Mutating a minibinder against an archaeal ZPR1-type zinc finger protein

The starting design was a 79-residue minibinder with three helices, modelled against the helices, strands and loops of an archaeal zinc finger ZPR1-type domain-containing protein. All structures and binding outcomes here were predicted by computation, not measured in an assay.

Target: MLIQCPICKKGKLNFESRKHEIPYFGEVIETLVYCPICGYKHVDTLTFGEKEPVRYILKVSGEEDLKIRVVRSSRCRIKIPELGVTVTPGAYCEGFISNVEGVLCRIEDVVKFARRWNEKKANKLLLEIDKIKKGKKEIHLIFEDPTGNSAIISKKVRKEKLEI

Starting design: GISLKSLIKQFLEIANSLDGDPPSNPQEVAIELAEGYFEETGDKEETKRSLKQAAILIKEENPDVDVEEAIKEFERRVN

Predicted complex (target, then binder):
């Protein structure tokens, strides 16, 4: 299939995939789409099994929970109610395989630049994220994925059917 | 570090939940993030390239985004 690069409009997109075996979860396919001309790339994740809309809810308590593995597809909404944070996937949102700490670090990077608009509020949120990373604040990490291609991989996670 | 393209995309995905404090205009957000990124990295040409890529992607959901104007405005601000 020959698909034109959406950035440069001159290259044809290359497609690659790689299988990952995640202990206690199973196979995850990481897909890579890239343009060899301009360097545009897009990464996503796919899982095997039932493809029903899913919600995962993990209570993050202490530093050990930061290592809990996560798989996020490009269609996954992320919520952390205690921080008032929602990550709503846009059209070119990317998937990733990471852990709880990696999710927090991604949010932290965004909040650092939010200082430009509200330094006091951004700095307060950064302090809260630091407390979580040090095990001094408990939160709930929530993944909502209508495609079923996301997961939080832990024996203590709650898995629910996502309505709609 | 995070690339500017990734920062802009992630920022727009999070912006509404930060209590609505960031500007609602995605083009303005992209330009301001590019300014901050350039201030930290000093790499004007890479910043311009990344801003262009992000603006093109943003335009898919925001038809009013003007990619060339975003670049020109960035250049004007960092001049």
């Amino acid at each position: 299939m020959l698909i034109q690069c959406p950035i440069c409009k001159k290259g044809k997109l290359n497609f690659e995939s790689r299988k990952h075996e995640i202990p206690y979860f199973g196979e995850v396919i990481e897909t890579l789409v890239y343009c060899p001309i301009c360097g545009y790339k897009h990464v996503d994740t796919l899982t095997f099994g039932e493809k029903e809309p899913v919600r995962y809810i993990l209570k993050v308590s202490g530093e050990e929970d930061l290592k809990i593995r996560v798989v996020r597809s490009s269609r996954c909404r992320i919520k952390i109610p205690e921080l008032g944070v929602t990550v709503t996937p846009g059209a070119y949102c990317e998937g990733f395989i990471s852990n709880v700490e990696g999710v927090l670090c991604r949010i932290e990077d965004v909040v650092k630049f939010a200082r430009r608009w509200n330094e006091k509020k951004a700095n307060k949120l950064l302090l809260e994220i630091d407390k979580i990373k040090k095990g001094k604040k408990e939160i709930h990490l929530i993944f909502e994925d209508p495609t079923g291609n996301s997961a939080i991989i832990s024996k203590k996670v709650r898995k629910e059917k996502l309505e709609i | 570090g995070i690339s500017l393209k990734s920062l802009i995309k992630q920022f727009l995905e999070i912006a509404n939940s930060l209590d609505g404090d960031p500007p609602s205009n995605p083009q303005e957000v992209a330009i301001e993030l590019a300014e901050g990124y350039f201030e930290e990295t000093g790499d004007k040409e890479e910043t311009k390239r990344s801003l262009k890529q992000a603006a093109i992607l943003i335009k898919e959901e925001n038809p009013d985004v003007d990619v060339e104007e975003a670049i020109k405005e960035f250049e004007r601000r960092v001049n």

Binder helix 1 lay against target Val85 to Thr88 and the helical face bearing Val110, Phe113 and Trp117. Helix 2 met that face at target Phe113, Arg116 and Trp117, while helix 3 rested on target Ile7, Tyr40 and Tyr92. Each variant was made from, and compared with, the best design so far, called the template.

Variant 1. I2F, Q10Y, E13R and L57P had a strongly negative predicted effect, and the template was kept. No reliable pose emerged. Binder Glu13 had hydrogen-bonded to target Thr88 through the backbone, and Leu57 had rested against target Ile7, Tyr40 and Tyr92. Proline may have disrupted helix 3, but no mutation was tested alone.

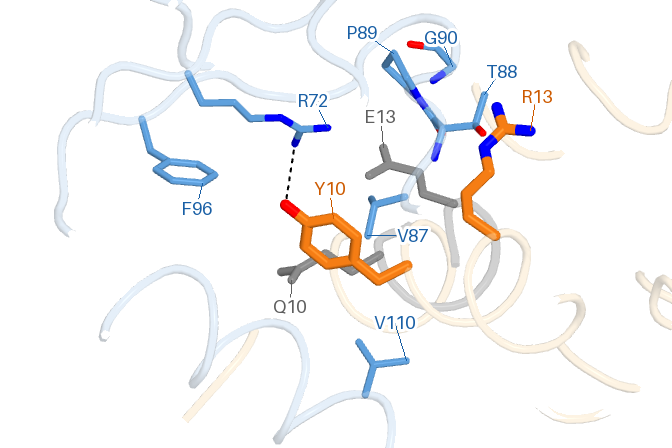
E13R and Q10Y near target Arg72, Val87, Thr88 and Val110, with old side chains gray, new ones orange and target residues blue. In every panel, a dashed line is a polar contact in that particular model; some don't hold up in repeat predictions, and the text doesn't count them.

Variant 2. With G36A and E60D, predicted affinity rose, and this became the template. In helix 2, Gly36 had only grazed target Phe113 and Arg116, whereas alanine settled against both. In helix 3, Asp60 added a hydrogen bond to the existing contact with target Tyr92. Either the gap-filling, helix-favoring methyl group or the new bond could have helped.

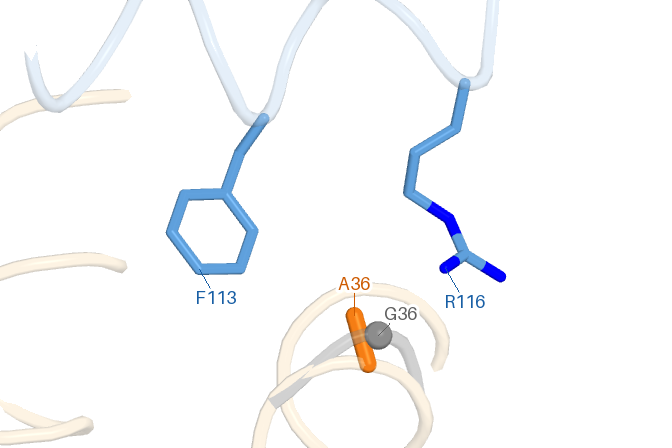
G36A with target Phe113 and Arg116.

Variant 3. G20F was expected to give a stronger binder and was carried forward. The loop glycine had scarcely reached target Asn118 and Lys121. Phenylalanine engaged both, along with target Val111, Ala114 and Ala122. This lone mutation probably worked by covering a largely nonpolar patch, to which lysine can contribute its hydrocarbon stem.

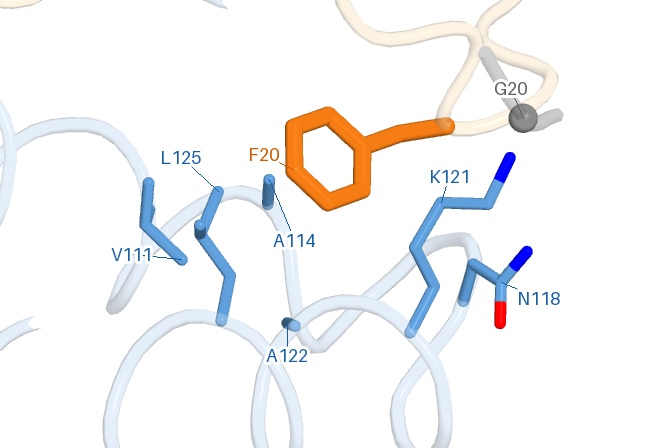
G20F among target Val111, Ala114, Asn118, Lys121, Ala122 and Leu125.

Variant 4. Predicted affinity fell sharply with F11M, S17A, E32D and E35A, which were discarded. In helix 1, Met11 added target Phe113 and Ala114 to the contacts phenylalanine had made. However, Ala17 lost serine's contact with target Val85 and its hydrogen bond to the Thr86 backbone, and the shorter Asp32 lost the salt bridge to target Arg116. Position 35 stayed peripheral. The lost interactions may have outweighed the extra packing.

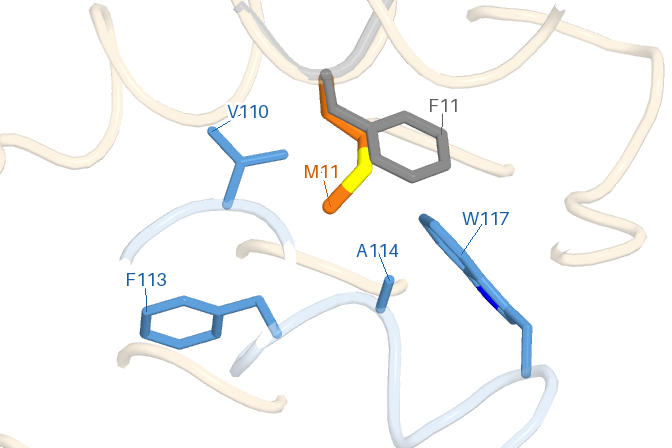
F11M with target Val110, Phe113, Ala114 and Trp117.

Variant 5. The predicted effect of P22A and I56T was positive, making this the template. Loop residue 22 still touched target Trp117, and residue 56 in helix 3 still touched target Ile7. Elsewhere, binder Asp21 gained a hydrogen bond to target Asn118, and binder Gln53 reached target Tyr40. The benefit may therefore have been indirect, perhaps through a loop freed of proline's constraint.

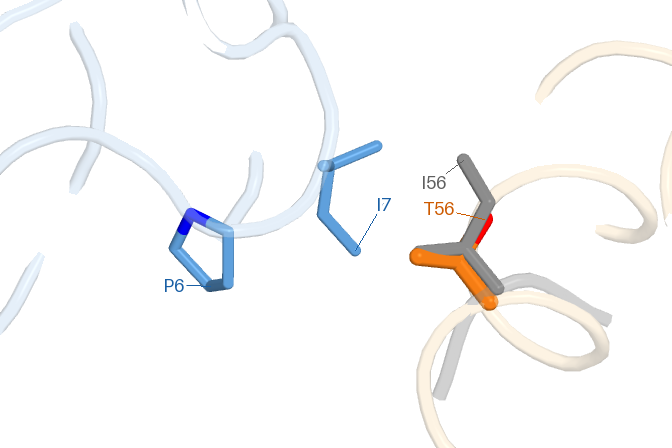
I56T beside target Pro6 and Ile7.

Variant 6. A22S left predicted affinity essentially unchanged, so alanine stayed. Serine lay against target Trp117 as alanine had, and its hydroxyl apparently added nothing useful.

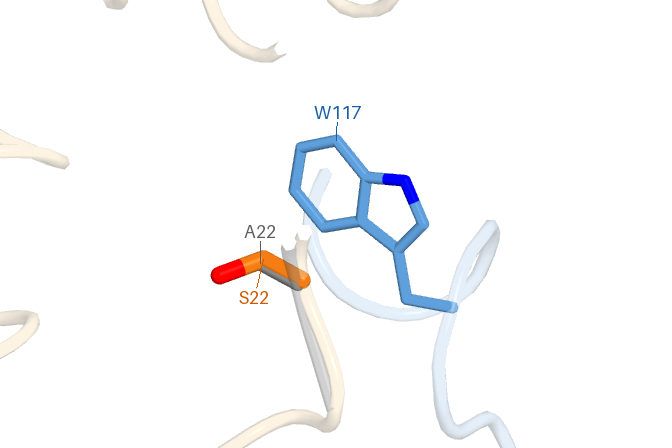
A22S beside target Trp117.

Variant 7. F20K with T56W was expected to be a much weaker binder and was dropped. Trp56 preserved the contact with target Ile7, but Lys20 held none of phenylalanine's contacts. A positive charge plausibly suited the nonpolar patch beside target Lys121 poorly, although the bulky tryptophan may have contributed.

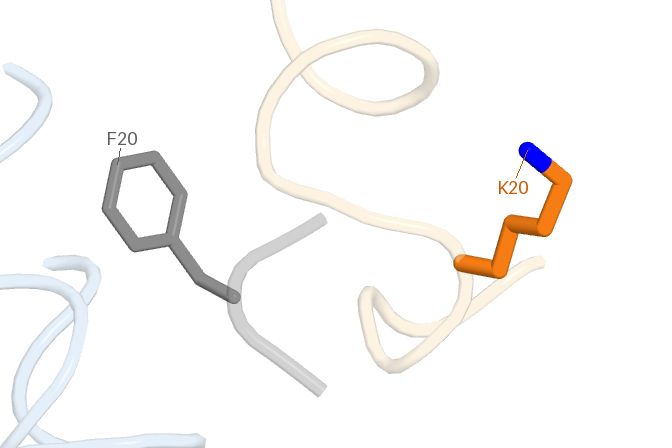
F20K, with the old binder laid onto the new pose and no target residue close enough to draw.

Variant 8. Q10L, F11Y, S24D and E32Q raised predicted affinity, and all passed into the template. In helix 1, Gln10 had only brushed target Arg106 and Val110, while leucine fitted against both and target Val87. Tyr11 retained target Val110 and Trp117, and loop position 24 still made no lasting contact. Gln32 gave up the salt bridge but kept hydrogen bonds to target Arg116 and Trp117. Leucine's nonpolar packing was a plausible, though unisolated, source of the gain.

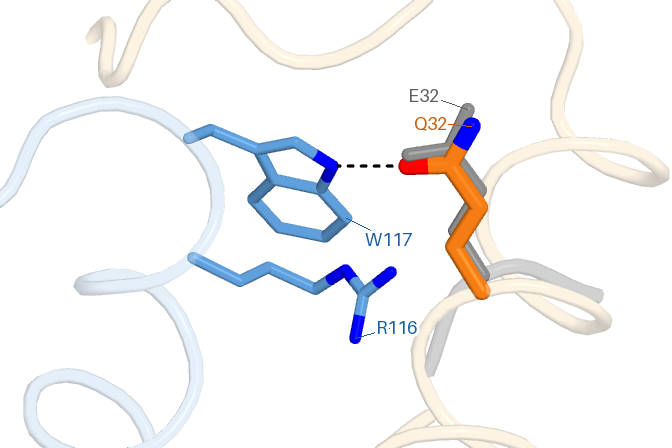
E32Q with target Arg116 and Trp117.

Variant 9. L7A, L18F, A36E and E61Y had a large negative predicted effect and were not retained. Ala7 in helix 1 no longer reached target Val110. Loop residue 18 exchanged target Gly84 and Leu125 for Val87 and Val110. Glu36 formed a salt bridge with target Arg116 but left Phe113, and Tyr61 gained a hydrogen bond to the target Ala91 backbone. The new polar bonds apparently could not offset the disturbed nonpolar packing.

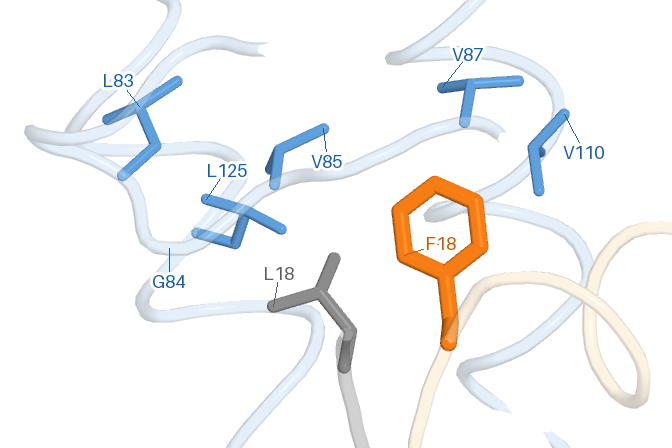
L18F near target Gly84, Val85, Val87, Val110 and Leu125.

Variant 10. Predicted affinity fell with L18I and L33E, leaving the template in place. Ile18 kept target Gly84 and Val85 but lost Leu125, perhaps because isoleucine branches closer to the backbone. Glu33 in helix 2 still touched target Trp117, but put a charge against a ring previously met by leucine. Either change could have been costly.

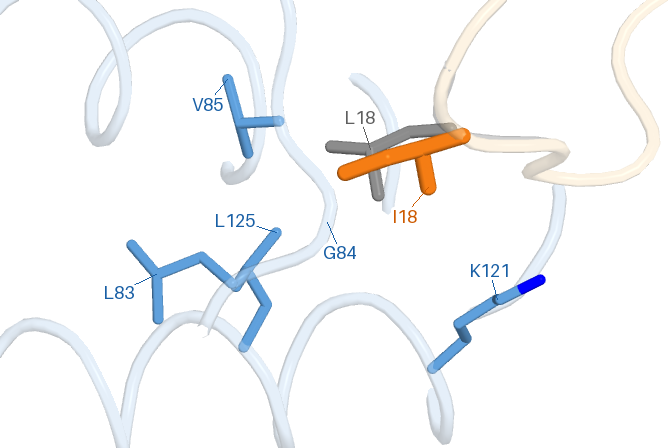
L18I near target Gly84, Val85 and Leu125.

Variant 11. Combining L10Q and L33T lowered predicted affinity steeply, and neither was adopted. Gln10 lost target Val87 and again only skimmed Arg106 and Val110. Thr33 touched target Phe113 instead of Trp117. Both mutations replaced leucine with a polar residue, probably leaving nonpolar target surface less well covered.

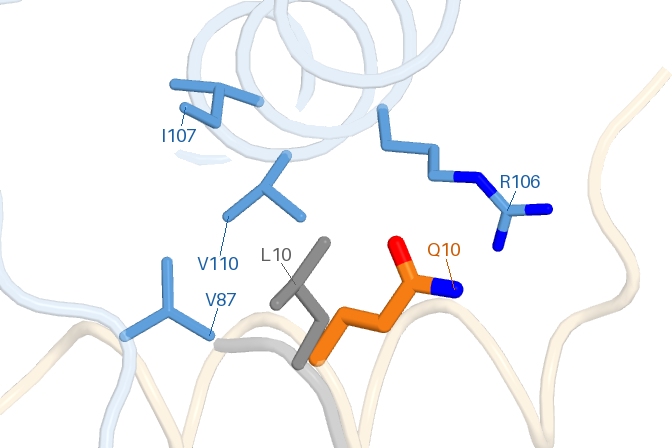
L10Q with target Val87, Arg106, Ile107 and Val110.

Variant 12. The predicted effect of I2M, K5L, Q32E and I58L was neutral, and the template stood. Met2 added target Arg106, and Glu32 restored the salt bridge to target Arg116. Leu5 traded lysine's hydrogen bond to the target Lys41 backbone for contact with Tyr40, while Leu58 lost target Tyr92. Gains and losses may have cancelled, or each may have been small.

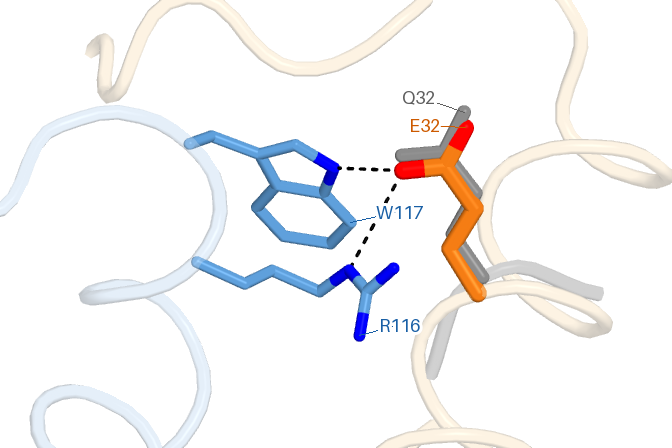
Q32E with target Arg116 and Trp117.

Variant 13. I2M with L10F was expected to bind about as well as the template, which was retained. Met2 touched target Arg106 in place of Asp109. Phe10 kept leucine's partners and added target Ile107, suggesting that this site accepted a larger hydrophobic group without clear benefit.

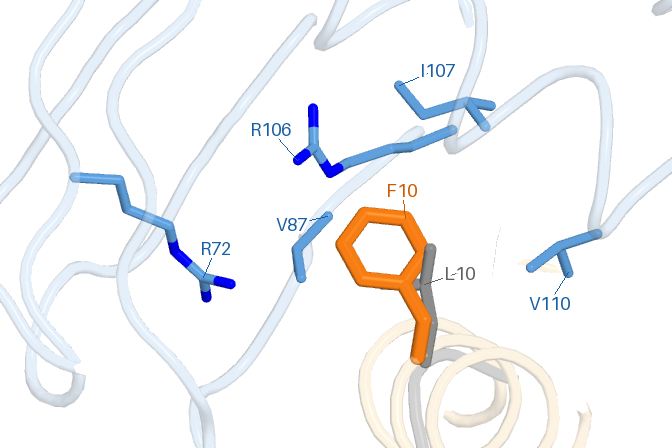
L10F among target Arg72, Val87, Arg106, Ile107 and Val110.

Variant 14. F20E alone caused a large fall in predicted affinity and was rejected. Glutamate made no persistent contact, even with the oppositely charged target Lys121, and the ring's packing against target Val111, Ala114 and Ala122 vanished. Together with the glycine and lysine results, this implied that the site rewarded nonpolar bulk rather than charge.

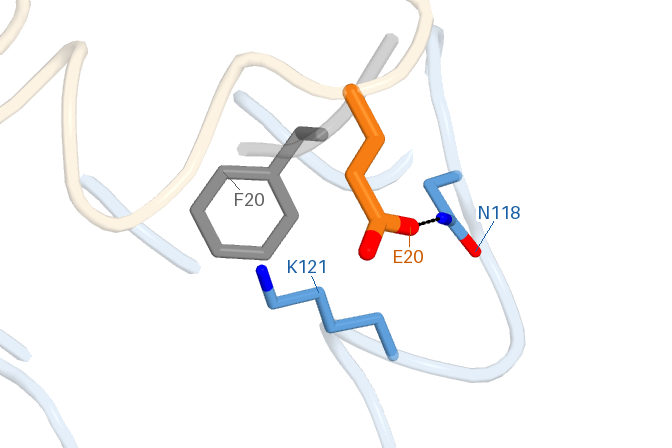
F20E near target Asn118 and Lys121, with the old binder laid onto the new pose.

Variant 15. S17L and A22I were expected to make a far weaker binder and were set aside. Ile22 still touched target Trp117. Leu17, however, lost target Val85 and the hydrogen bond to the Thr86 backbone, only grazing Val110 and Ala114. Neighboring binder Leu18 also left target Gly84 and Val85. As with Ala17, loss of the hydroxyl may have mattered, although neither replacement was tested alone.

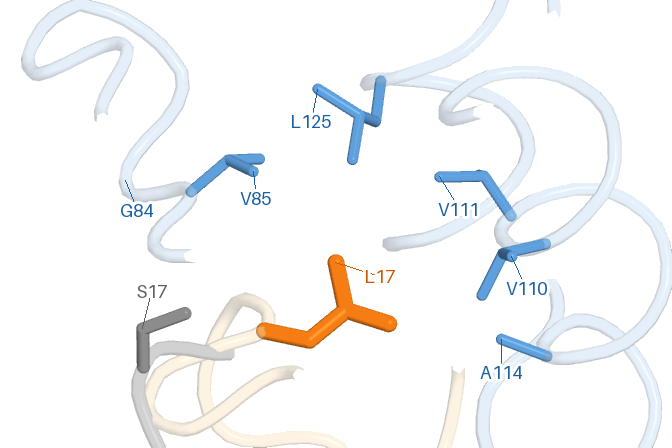
S17L near target Gly84, Val85, Val110 and Ala114, with the old binder laid onto the new pose.

The best design overall was variant 8, carrying Q10L, F11Y, G20F, P22A, S24D, E32Q, G36A, I56T and E60D. It was expected to be a far stronger binder than the starting design, and its interface was predicted with confidence.

Final design: GISLKSLIKLYLEIANSLDFDAPDNPQEVAIQLAEAYFEETGDKEETKRSLKQAATLIKDENPDVDVEEAIKEFERRVN

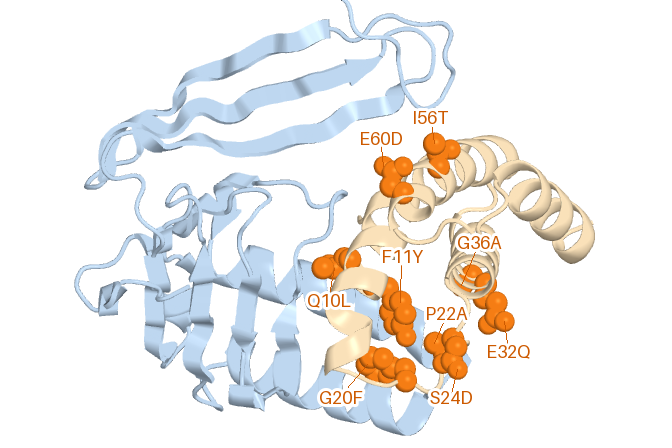
The final complex, with the target pale blue, the binder pale orange and side chains that differ from the start as orange spheres.

The predictions favored nonpolar coverage of the target's helical face and neighboring strand. The clearest case was phenylalanine at binder position 20, against target Val111, Ala114 and Ala122. Combined mutations gave less direct support for leucine or phenylalanine at 10 against target Val87 and Val110, leucines at 7, 18 and 33 against target Val110, Leu125 and Trp117 respectively, and alanine at 36 against target Phe113.

Among polar contacts, the favored designs kept binder Ser17 bonded to the target Thr86 backbone, and glutamine or glutamate at 32 beside target Arg116 and Trp117. Alanine or serine served equally at 22. The predictions argued against charge at binder position 20 and, less certainly, against polar replacements for the contacting leucines, loss of the Ser17 hydroxyl and proline at 57 in helix 3.